# Nanobody substitutions against a bacterial Mur ligase domain

## The starting design

The starting design was a 116-residue nanobody modeled against a bacterial Mur ligase C-terminal domain-containing protein, where it sat mostly on loops.

Target sequence: MPHRIEFAGEKGEVKFYDDSKGTNVDAVLRALQTFSSPVILLLGGRDKDGNFEALKPLLSEKTKQAILFGEARERIEPQISQSVPISKEATLKAAIQTAYRIAKPGDIVLLSPGCASFDEFSNYKERGNFFKEEVKNL

Starting nanobody: QVQLQESGGGLVQAGGSLRLSCAASGNIRNIDFMGWYRQAPGKEREFVAGIEDGSTGYADSVKGRFTISRDNAKNTVYLQMNSLKPEDTAVYYCAALDDMTFLMYWGQGTQVTVSS

The two are predicted to dock like this:
Amino acid sequence: MPHRIEFAGEKGEVKFYDDSKGTNVDAVLRALQTFSSPVILLLGGRDKDGNFEALKPLLSEKTKQAILFGEARERIEPQISQSVPISKEATLKAAIQTAYRIAKPGDIVLLSPGCASFDEFSNYKERGNFFKEEVKNL
Amino acid sequence: QVQLQESGGGLVQAGGSLRLSCAASGNIRNIDFMGWYRQAPGKEREFVAGIEDGSTGYADSVKGRFTISRDNAKNTVYLQMNSLKPEDTAVYYCAALDDMTFLMYWGQGTQVTVSS
């Protein structure tokens, strides 16, 4: 579907996908189901009582590493830490940099935040555009 | 296409209150984000408040004084503006973001003038 899981670029044989409109847990579930290979998942923002425990089966199956960012990172971590290796970053920018450092050729980095954008951005479009621009500058 | 109609602007003394409304119509099924922006003369349009998937966000300059809310049955978003200051004087625009196209739709704006 247009504007869901949009290809944002490739750097060092690592592919980056922008699912910034993924502002809730259900959207993250759908995004993870799209990929056949494990991803590095960027998850975070401003939470609105999301049930991130619902992600556990797909995290254990389809996610190589979860990088938690922004305001919600401390609330999300205890819900999923048993299912996937965790990194935490204060900002989306730092999360993108960490994802690139961890990634190996052939890996996929997926921004599917599961949260509203208001901790760092005015809306999810601004967040998605920021992600694409940061990828271009890696 | 999405149409947005603002109402509720006007002239008010500093310390007063106003409530803005924005009714959305048309093809709104792909609209999640709705919000308010404002533009003072000679300045760039700036974010004021937004609702995104039920979460709310505010610009620092209005936090604690403004409250955004949404009535899904009426497809209407509201901005309750309390403790108004002269620096809040601006044209206030309603905005809606289409999830499929990433196009931002804008209302025509409503003037808010806060006198000292």

All structures were computed, and every verdict on binding was a prediction from the modeled interface, with nothing measured. Numbering runs sequentially along each chain and follows no antibody scheme.

In CDR2, Glu52 lay against target Thr23, Ala116, Phe118, Asn123 and Tyr124, hydrogen bonding to Ser117 and the backbones of Ser117 and Tyr124. Nearby, Asp53 bonded to target Thr23 and Asn24, and the Thr56 backbone to target Arg46. Phe33 of CDR1 and framework residues Tyr37 and Phe47 together covered target Phe118, Ser122 and Asn123. CDR3 reached target Lys21 and the helical residues Tyr124 and Lys125.

Each design was made from the best one so far, called the parent. Substituted residues always belong to the nanobody.

## Design 1: Gly57 to Phe, Asp98 to Ile

Gly57 in CDR2 only grazed target Arg46 and Phe118, and Asp98 in CDR3 grazed target Tyr124. With Phe and Ile in their places, the design came out far behind in the prediction. No reliable pose emerged, so crowding by the new ring was only a possible cause.

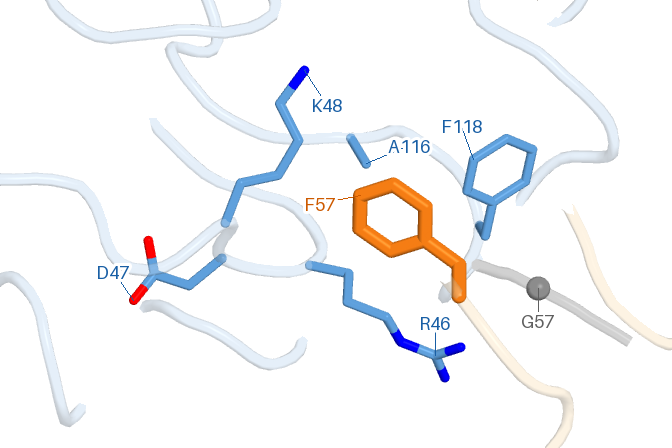
Gly57 to Phe near target Arg46 and Phe118, with the old residue gray, the new one orange and target residues blue. Throughout, dashed lines are the polar contacts of just the one model drawn; the text follows the consensus of the predictions, so the two can differ.

## Design 2: Gly50 to Arg, Ser55 to Thr

Both CDR2 residues brushed target Phe118, and Ser55 also skimmed target Arg46 through Lys48 and Ala116. The pair was computed to be strongly unfavorable. The model could not place the nanobody with confidence, perhaps because arginine needed more room than position 50 offered.

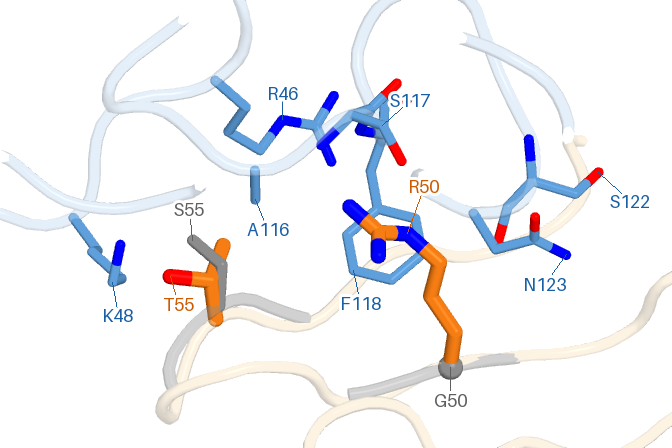
Gly50 to Arg and Ser55 to Thr, laid onto the parent's pose near target Arg46, Ala116 and Phe118.

## Design 3: Leu97 to Ile, Asp99 to Ser

In CDR3, Leu97 rested against target Asn123, Tyr124 and Lys125, while Asp99 formed a salt bridge with target Lys21 and a hydrogen bond to Tyr124. This design came out ahead in the prediction and became the parent.

Ile97 kept target Asn123 and Tyr124, and Ser99 made only glancing contacts. However, binder Asp32 now touched and hydrogen bonded to target Tyr124, and binder Phe102 reached target Lys21. The loops may have resettled enough to repay the lost salt bridge, though neither substitution was tested alone.

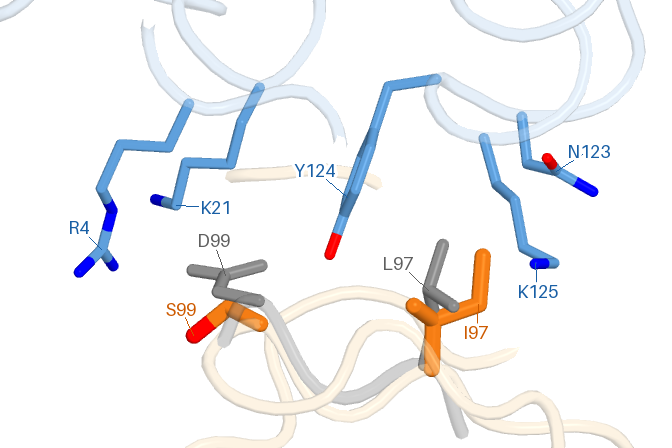
Leu97 to Ile and Asp99 to Ser beside target Lys21, Asn123 and Tyr124.

## Design 4: Phe33 to Ile, Ser55 to Gly

Phe33 lay on target Phe118 and Asn123, and Ser55 in this parent leaned on target Lys48. The prediction put the variant far behind. It had no dependable pose; a branched side chain at 33 or a more flexible CDR2 might have been responsible.

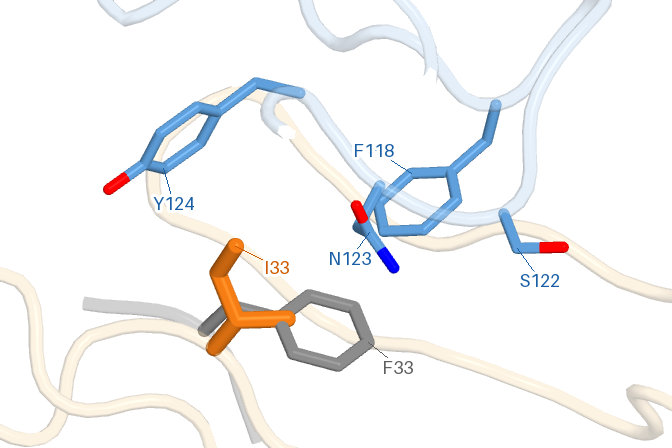
Phe33 to Ile near target Phe118 and Asn123.

## Design 5: Glu52 to Asp, Phe102 to Trp

Glu52 held its hydrogen bonds to target Ser117 and Tyr124. Phe102 touched target Pro2, His3, Lys21 and Tyr124, with its backbone bonded to Lys125. Together the substitutions were computed to be highly unfavorable.

Asp52 retained only contact with target Phe118, and binder Asp53 lost its bonds to target Thr23 and Asn24. Trp102 kept the backbone bond and lay against target Lys21, Tyr124, Lys125 and Gly128. Aspartate has glutamate's charge but is one carbon shorter, so lost reach was a likely cause, although tryptophan may have contributed.

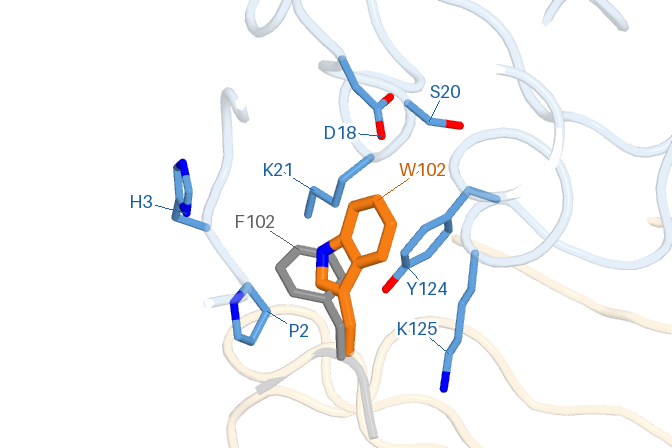
Phe102 to Trp among target Pro2, His3, Lys21, Tyr124 and Lys125.

## Design 6: Asp32 to Glu, Asp98 to Tyr

Asp32 in CDR1 made a salt bridge with target Lys21 and a hydrogen bond to target Tyr124, which Asp98 scarcely reached. The design came out behind in the prediction. Glu32 preserved the bridge and the Tyr124 contact but lost the hydrogen bond, and Tyr98 found no lasting partner. The shorter acid probably suited that bond's geometry better.

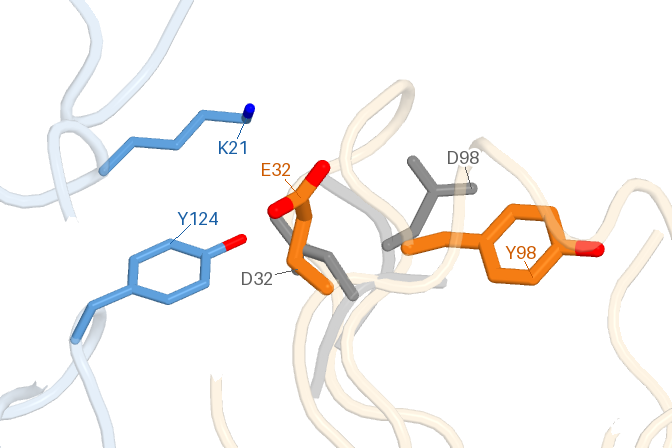
Asp32 to Glu and Asp98 to Tyr with target Lys21 and Tyr124.

## Design 7: Phe33 to Leu, Ile97 to Thr

Phe33 and Ile97 both met target Asn123, and also touched target Phe118 and Tyr124, respectively. Shrinking both was computed to be very unfavorable. No trustworthy pose remained, possibly because too much nonpolar surface was removed from one patch.

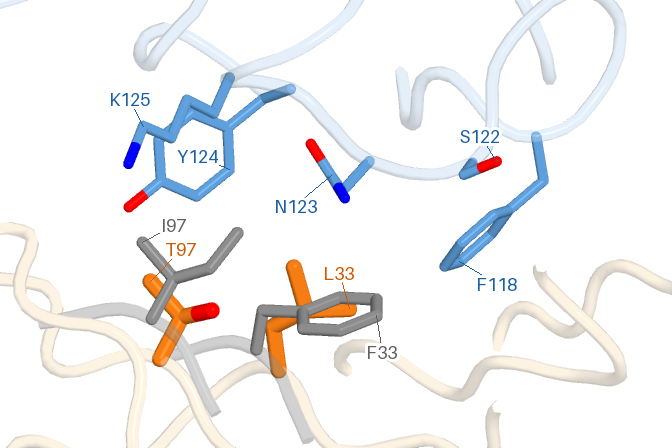
Phe33 to Leu and Ile97 to Thr around target Phe118, Asn123 and Tyr124.

## Design 8: Gly50 to Arg, Gly54 to Ile

These CDR2 glycines lightly touched target Phe118 and Lys48, respectively. Their replacement left the design far behind in the prediction, without a settled pose. Both Arg50 designs had now fared alike, which suggested limited space at 50 without isolating it.

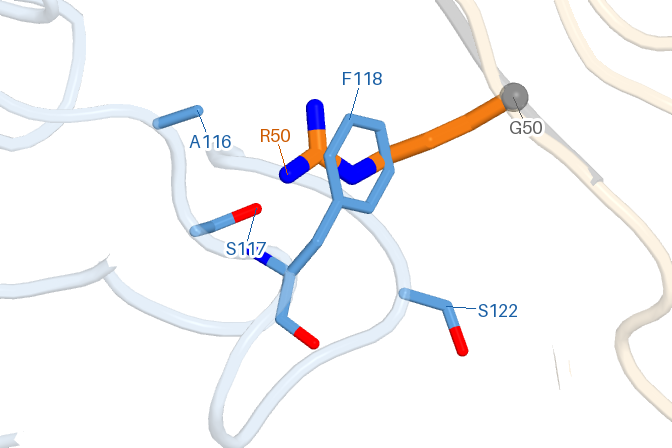
Gly50 to Arg, laid onto the parent's pose beside target Ser117 and Phe118.

## Design 9: Gly57 to Ser, Ile97 to Phe

Gly57 sat at the edge of target Arg46 and Phe118, and Ile97 pressed on target Asn123 and Tyr124. This pair was computed to be strongly unfavorable. Placement was too uncertain to read contacts from. The ring may have been too bulky for 97, or position 57 may have needed glycine's backbone freedom.

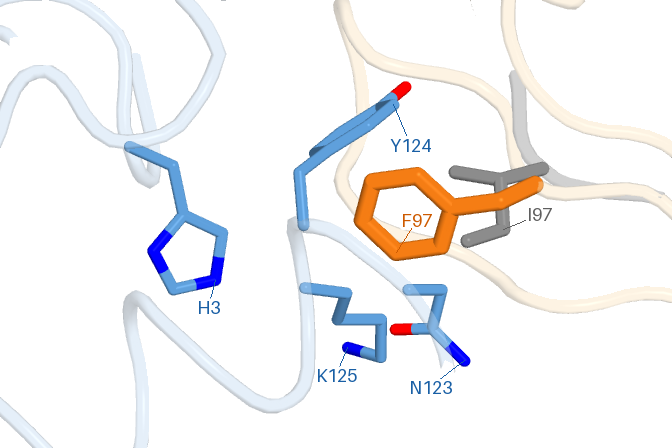
Ile97 to Phe, overlaid on the parent's pose near target Asn123, Tyr124 and Lys125.

## Design 10: Ser55 to Trp, Met104 to His

Ser55 contacted target Lys48, while Met104 in CDR3 skimmed target Asn123 and Lys125. In the prediction, the variant trailed the parent by a wide margin. It lacked a reliable pose, conceivably because tryptophan crowded the target loop around Lys48.

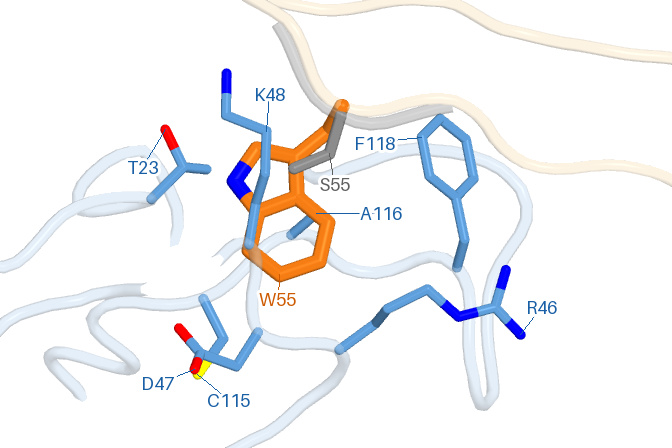
Ser55 to Trp, overlaid on the parent's pose near target Arg46, Lys48 and Ala116.

## Design 11: Phe33 to Ser, Phe102 to Ile

Phe33 covered target Phe118 and Asn123, and Phe102 met target Pro2, His3, Lys21 and Tyr124. The design came out about level in the prediction, and the parent was kept.

Ser33 touched target Tyr124. Ile102 met target Pro2, Tyr124 and Lys125 with its backbone bond intact, while binder Glu52 lost contact with target Thr23. The contacts did not explain why removing two rings cost so little.

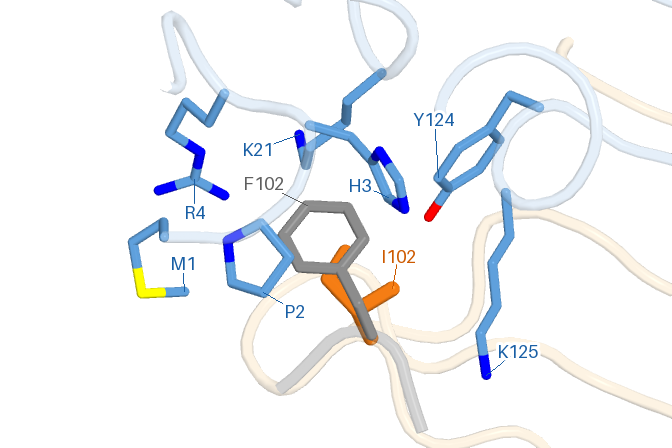
Phe102 to Ile beside target Pro2, Tyr124 and Lys125.

## Design 12: Tyr58 to Ile, Met100 to Tyr

Tyr58 in CDR2 had no persistent target contact, and Met100 in CDR3 brushed target Met1 and Arg4. The substitutions were computed to be roughly neutral and were not carried forward. Ile58 stayed unengaged and Tyr100 lay on target Met1, a chain end that probably offered little grip.

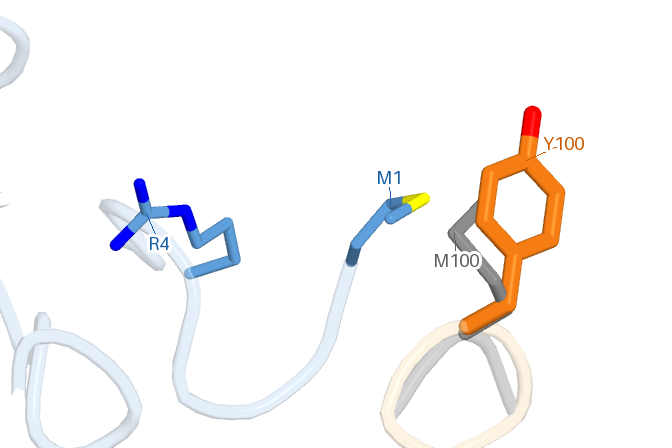
Met100 to Tyr near target Met1 and Arg4.

## Design 13: Phe33 to Tyr, Ser55 to Thr

Phe33 still rested on target Phe118 and Asn123, and Ser55 on target Lys48. The pair was computed to be favorable, making this the new parent.

Tyr33 kept the ring contacts and added a hydrogen bond to the backbone of target Ser122, while Thr55 settled against target Arg46 and Ala116. Either the added hydroxyl or the added methyl could have helped. Thr55 had also appeared in design 2, which pointed further toward Arg50 as the trouble there.

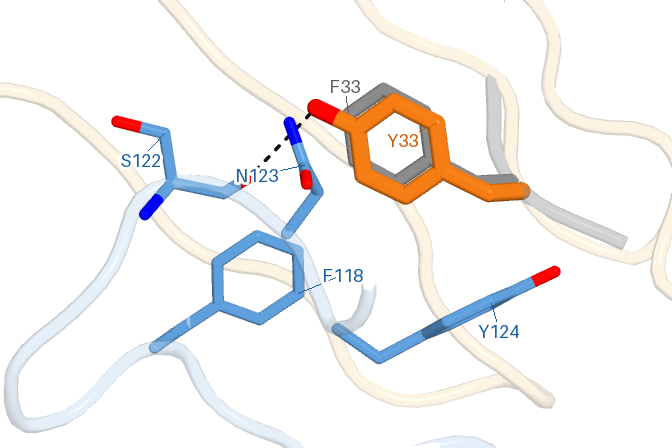
Phe33 to Tyr with target Phe118, Ser122 and Asn123.

## Design 14: Tyr33 to Leu, Thr55 to Val

Tyr33 bonded to the target's Ser122 backbone, and Thr55 touched target Arg46 and Ala116. With both made purely nonpolar, the design fell behind in the prediction.

Val55 kept the same contacts. Leu33 met target Phe118, Asn123 and Tyr124 but could not supply the hydrogen bond. Binder Glu52 gained a bond to target Thr23 while losing its Ala116 contact and both Ser117 bonds. One or both hydroxyls may have helped hold this polar network in register.

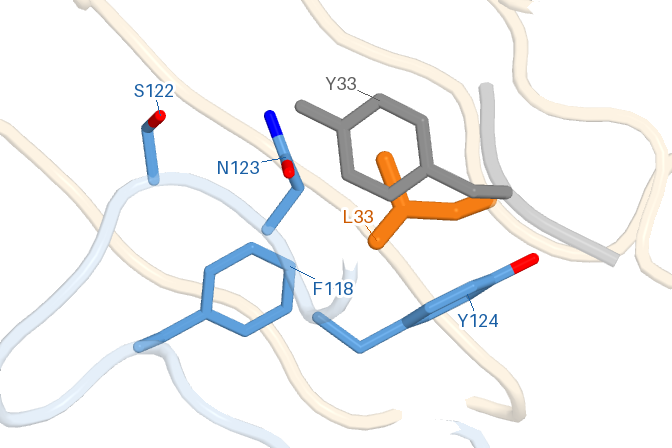
Tyr33 to Leu near target Phe118, Ser122 and Tyr124.

## Design 15: Ile97 to Met, Ser99 to Thr

Ile97 lay against target Asn123 and Tyr124, and Ser99 by now touched target Lys21. These substitutions were computed to be unfavorable. All those contacts survived, and Met97 added target Lys125, so the contacts alone did not account for the result.

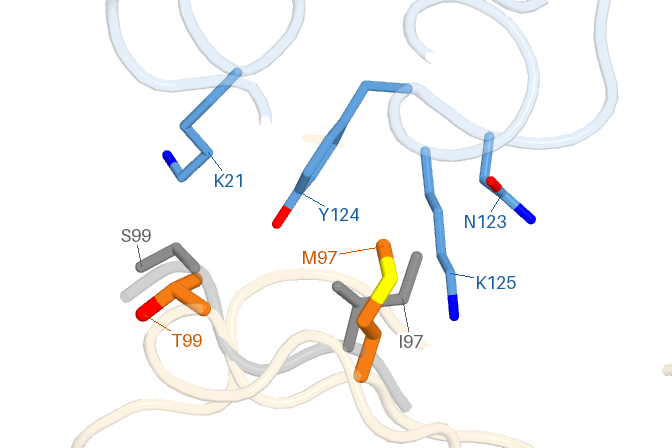
Ile97 to Met and Ser99 to Thr beside target Lys21, Tyr124 and Lys125.

## Design 16: Phe102 to Tyr, Leu103 to Val

In this parent, Phe102 touched target Tyr124 and bonded through its backbone to target Lys125, while Leu103 had no stable contact. The prediction placed the design ahead, and it became the parent.

Tyr102 kept both interactions, leaned on target Lys21 and hydrogen bonded to its backbone. Binder Tyr33 gained contact with target Tyr124, although binder Glu52 lost target Ala116 and binder Asp53 lost its bond to target Thr23. Val103 remained unengaged, so the new hydroxyl was the likelier cause, but it was not isolated.

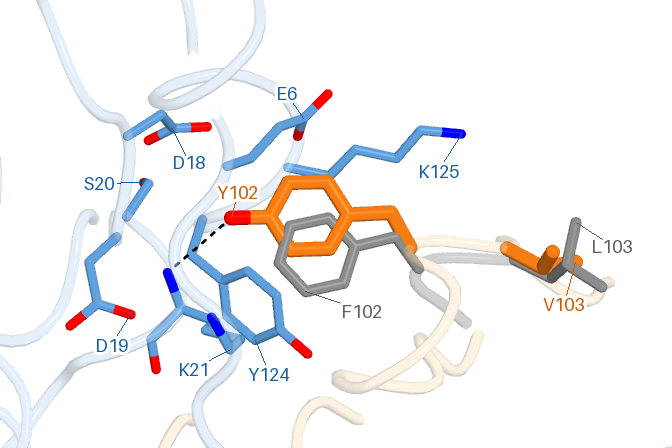
Phe102 to Tyr and Leu103 to Val with target Lys21, Tyr124 and Lys125.

## Design 17: Ile51 to Pro, Tyr102 to Trp

Ile51 in CDR2 grazed target Phe118, and Tyr102 spanned target Lys21, Tyr124 and Lys125. The variant came out far behind in the prediction, with no dependable pose. Proline may have distorted the backbone beside binder Glu52, and tryptophan lacked the hydroxyl that had reached target Lys21.

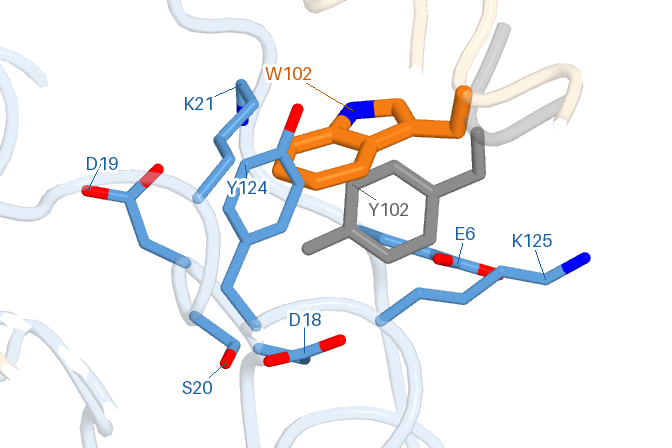
Tyr102 to Trp, laid onto the parent's pose near target Lys21, Tyr124 and Lys125.

## The final design

Design 16 was the best overall, far ahead of the start in the prediction and with a confidently modeled interface. It carried Phe33 to Tyr, Ser55 to Thr, Leu97 to Ile, Asp99 to Ser, Phe102 to Tyr and Leu103 to Val.

Final nanobody: QVQLQESGGGLVQAGGSLRLSCAASGNIRNIDYMGWYRQAPGKEREFVAGIEDGTTGYADSVKGRFTISRDNAKNTVYLQMNSLKPEDTAVYYCAAIDSMTYVMYWGQGTQVTVSS

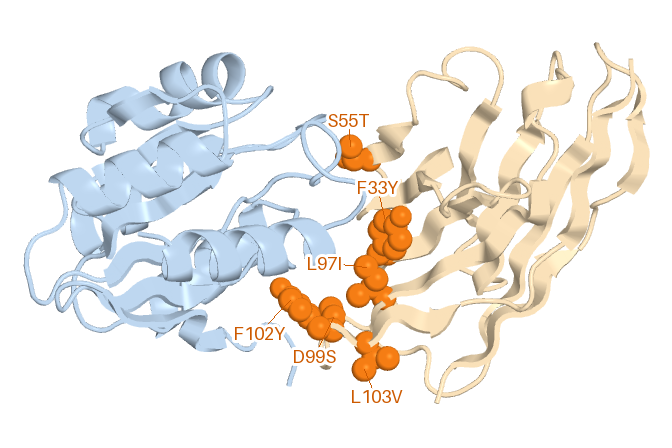
The final complex, with the target pale blue, the nanobody pale orange and side chains that differ from the start as orange spheres.

## What this target wants from a binder

The predictions favored a binder that covered target Phe118, Asn123 and Tyr124 and hydrogen bonded to the surrounding loop backbone. Binder Tyr33 and Tyr102 did both, reaching the backbones of target Ser122 and Lys21, although design 11 showed that rings were not indispensable there. Among the binder's acids, length appeared to matter: Glu at 52 for target Ser117 and Tyr124, and Asp at 32 for target Tyr124.

Modest side chains suited the neighboring binder positions, with Thr at 55, Ile at 97 and Ser at 99. Binder Tyr37, Phe47, Asp53 and Thr56 also carried contacts but were never varied.

The predictions argued against replacing binder Gly50 or Gly57, shortening Glu52, putting Pro at 51, or putting Trp at 55 or 102. Because substitutions came in pairs, each of these warnings is an inference. The predicted gains all came from small changes in shape or polarity that preserved the central contacts.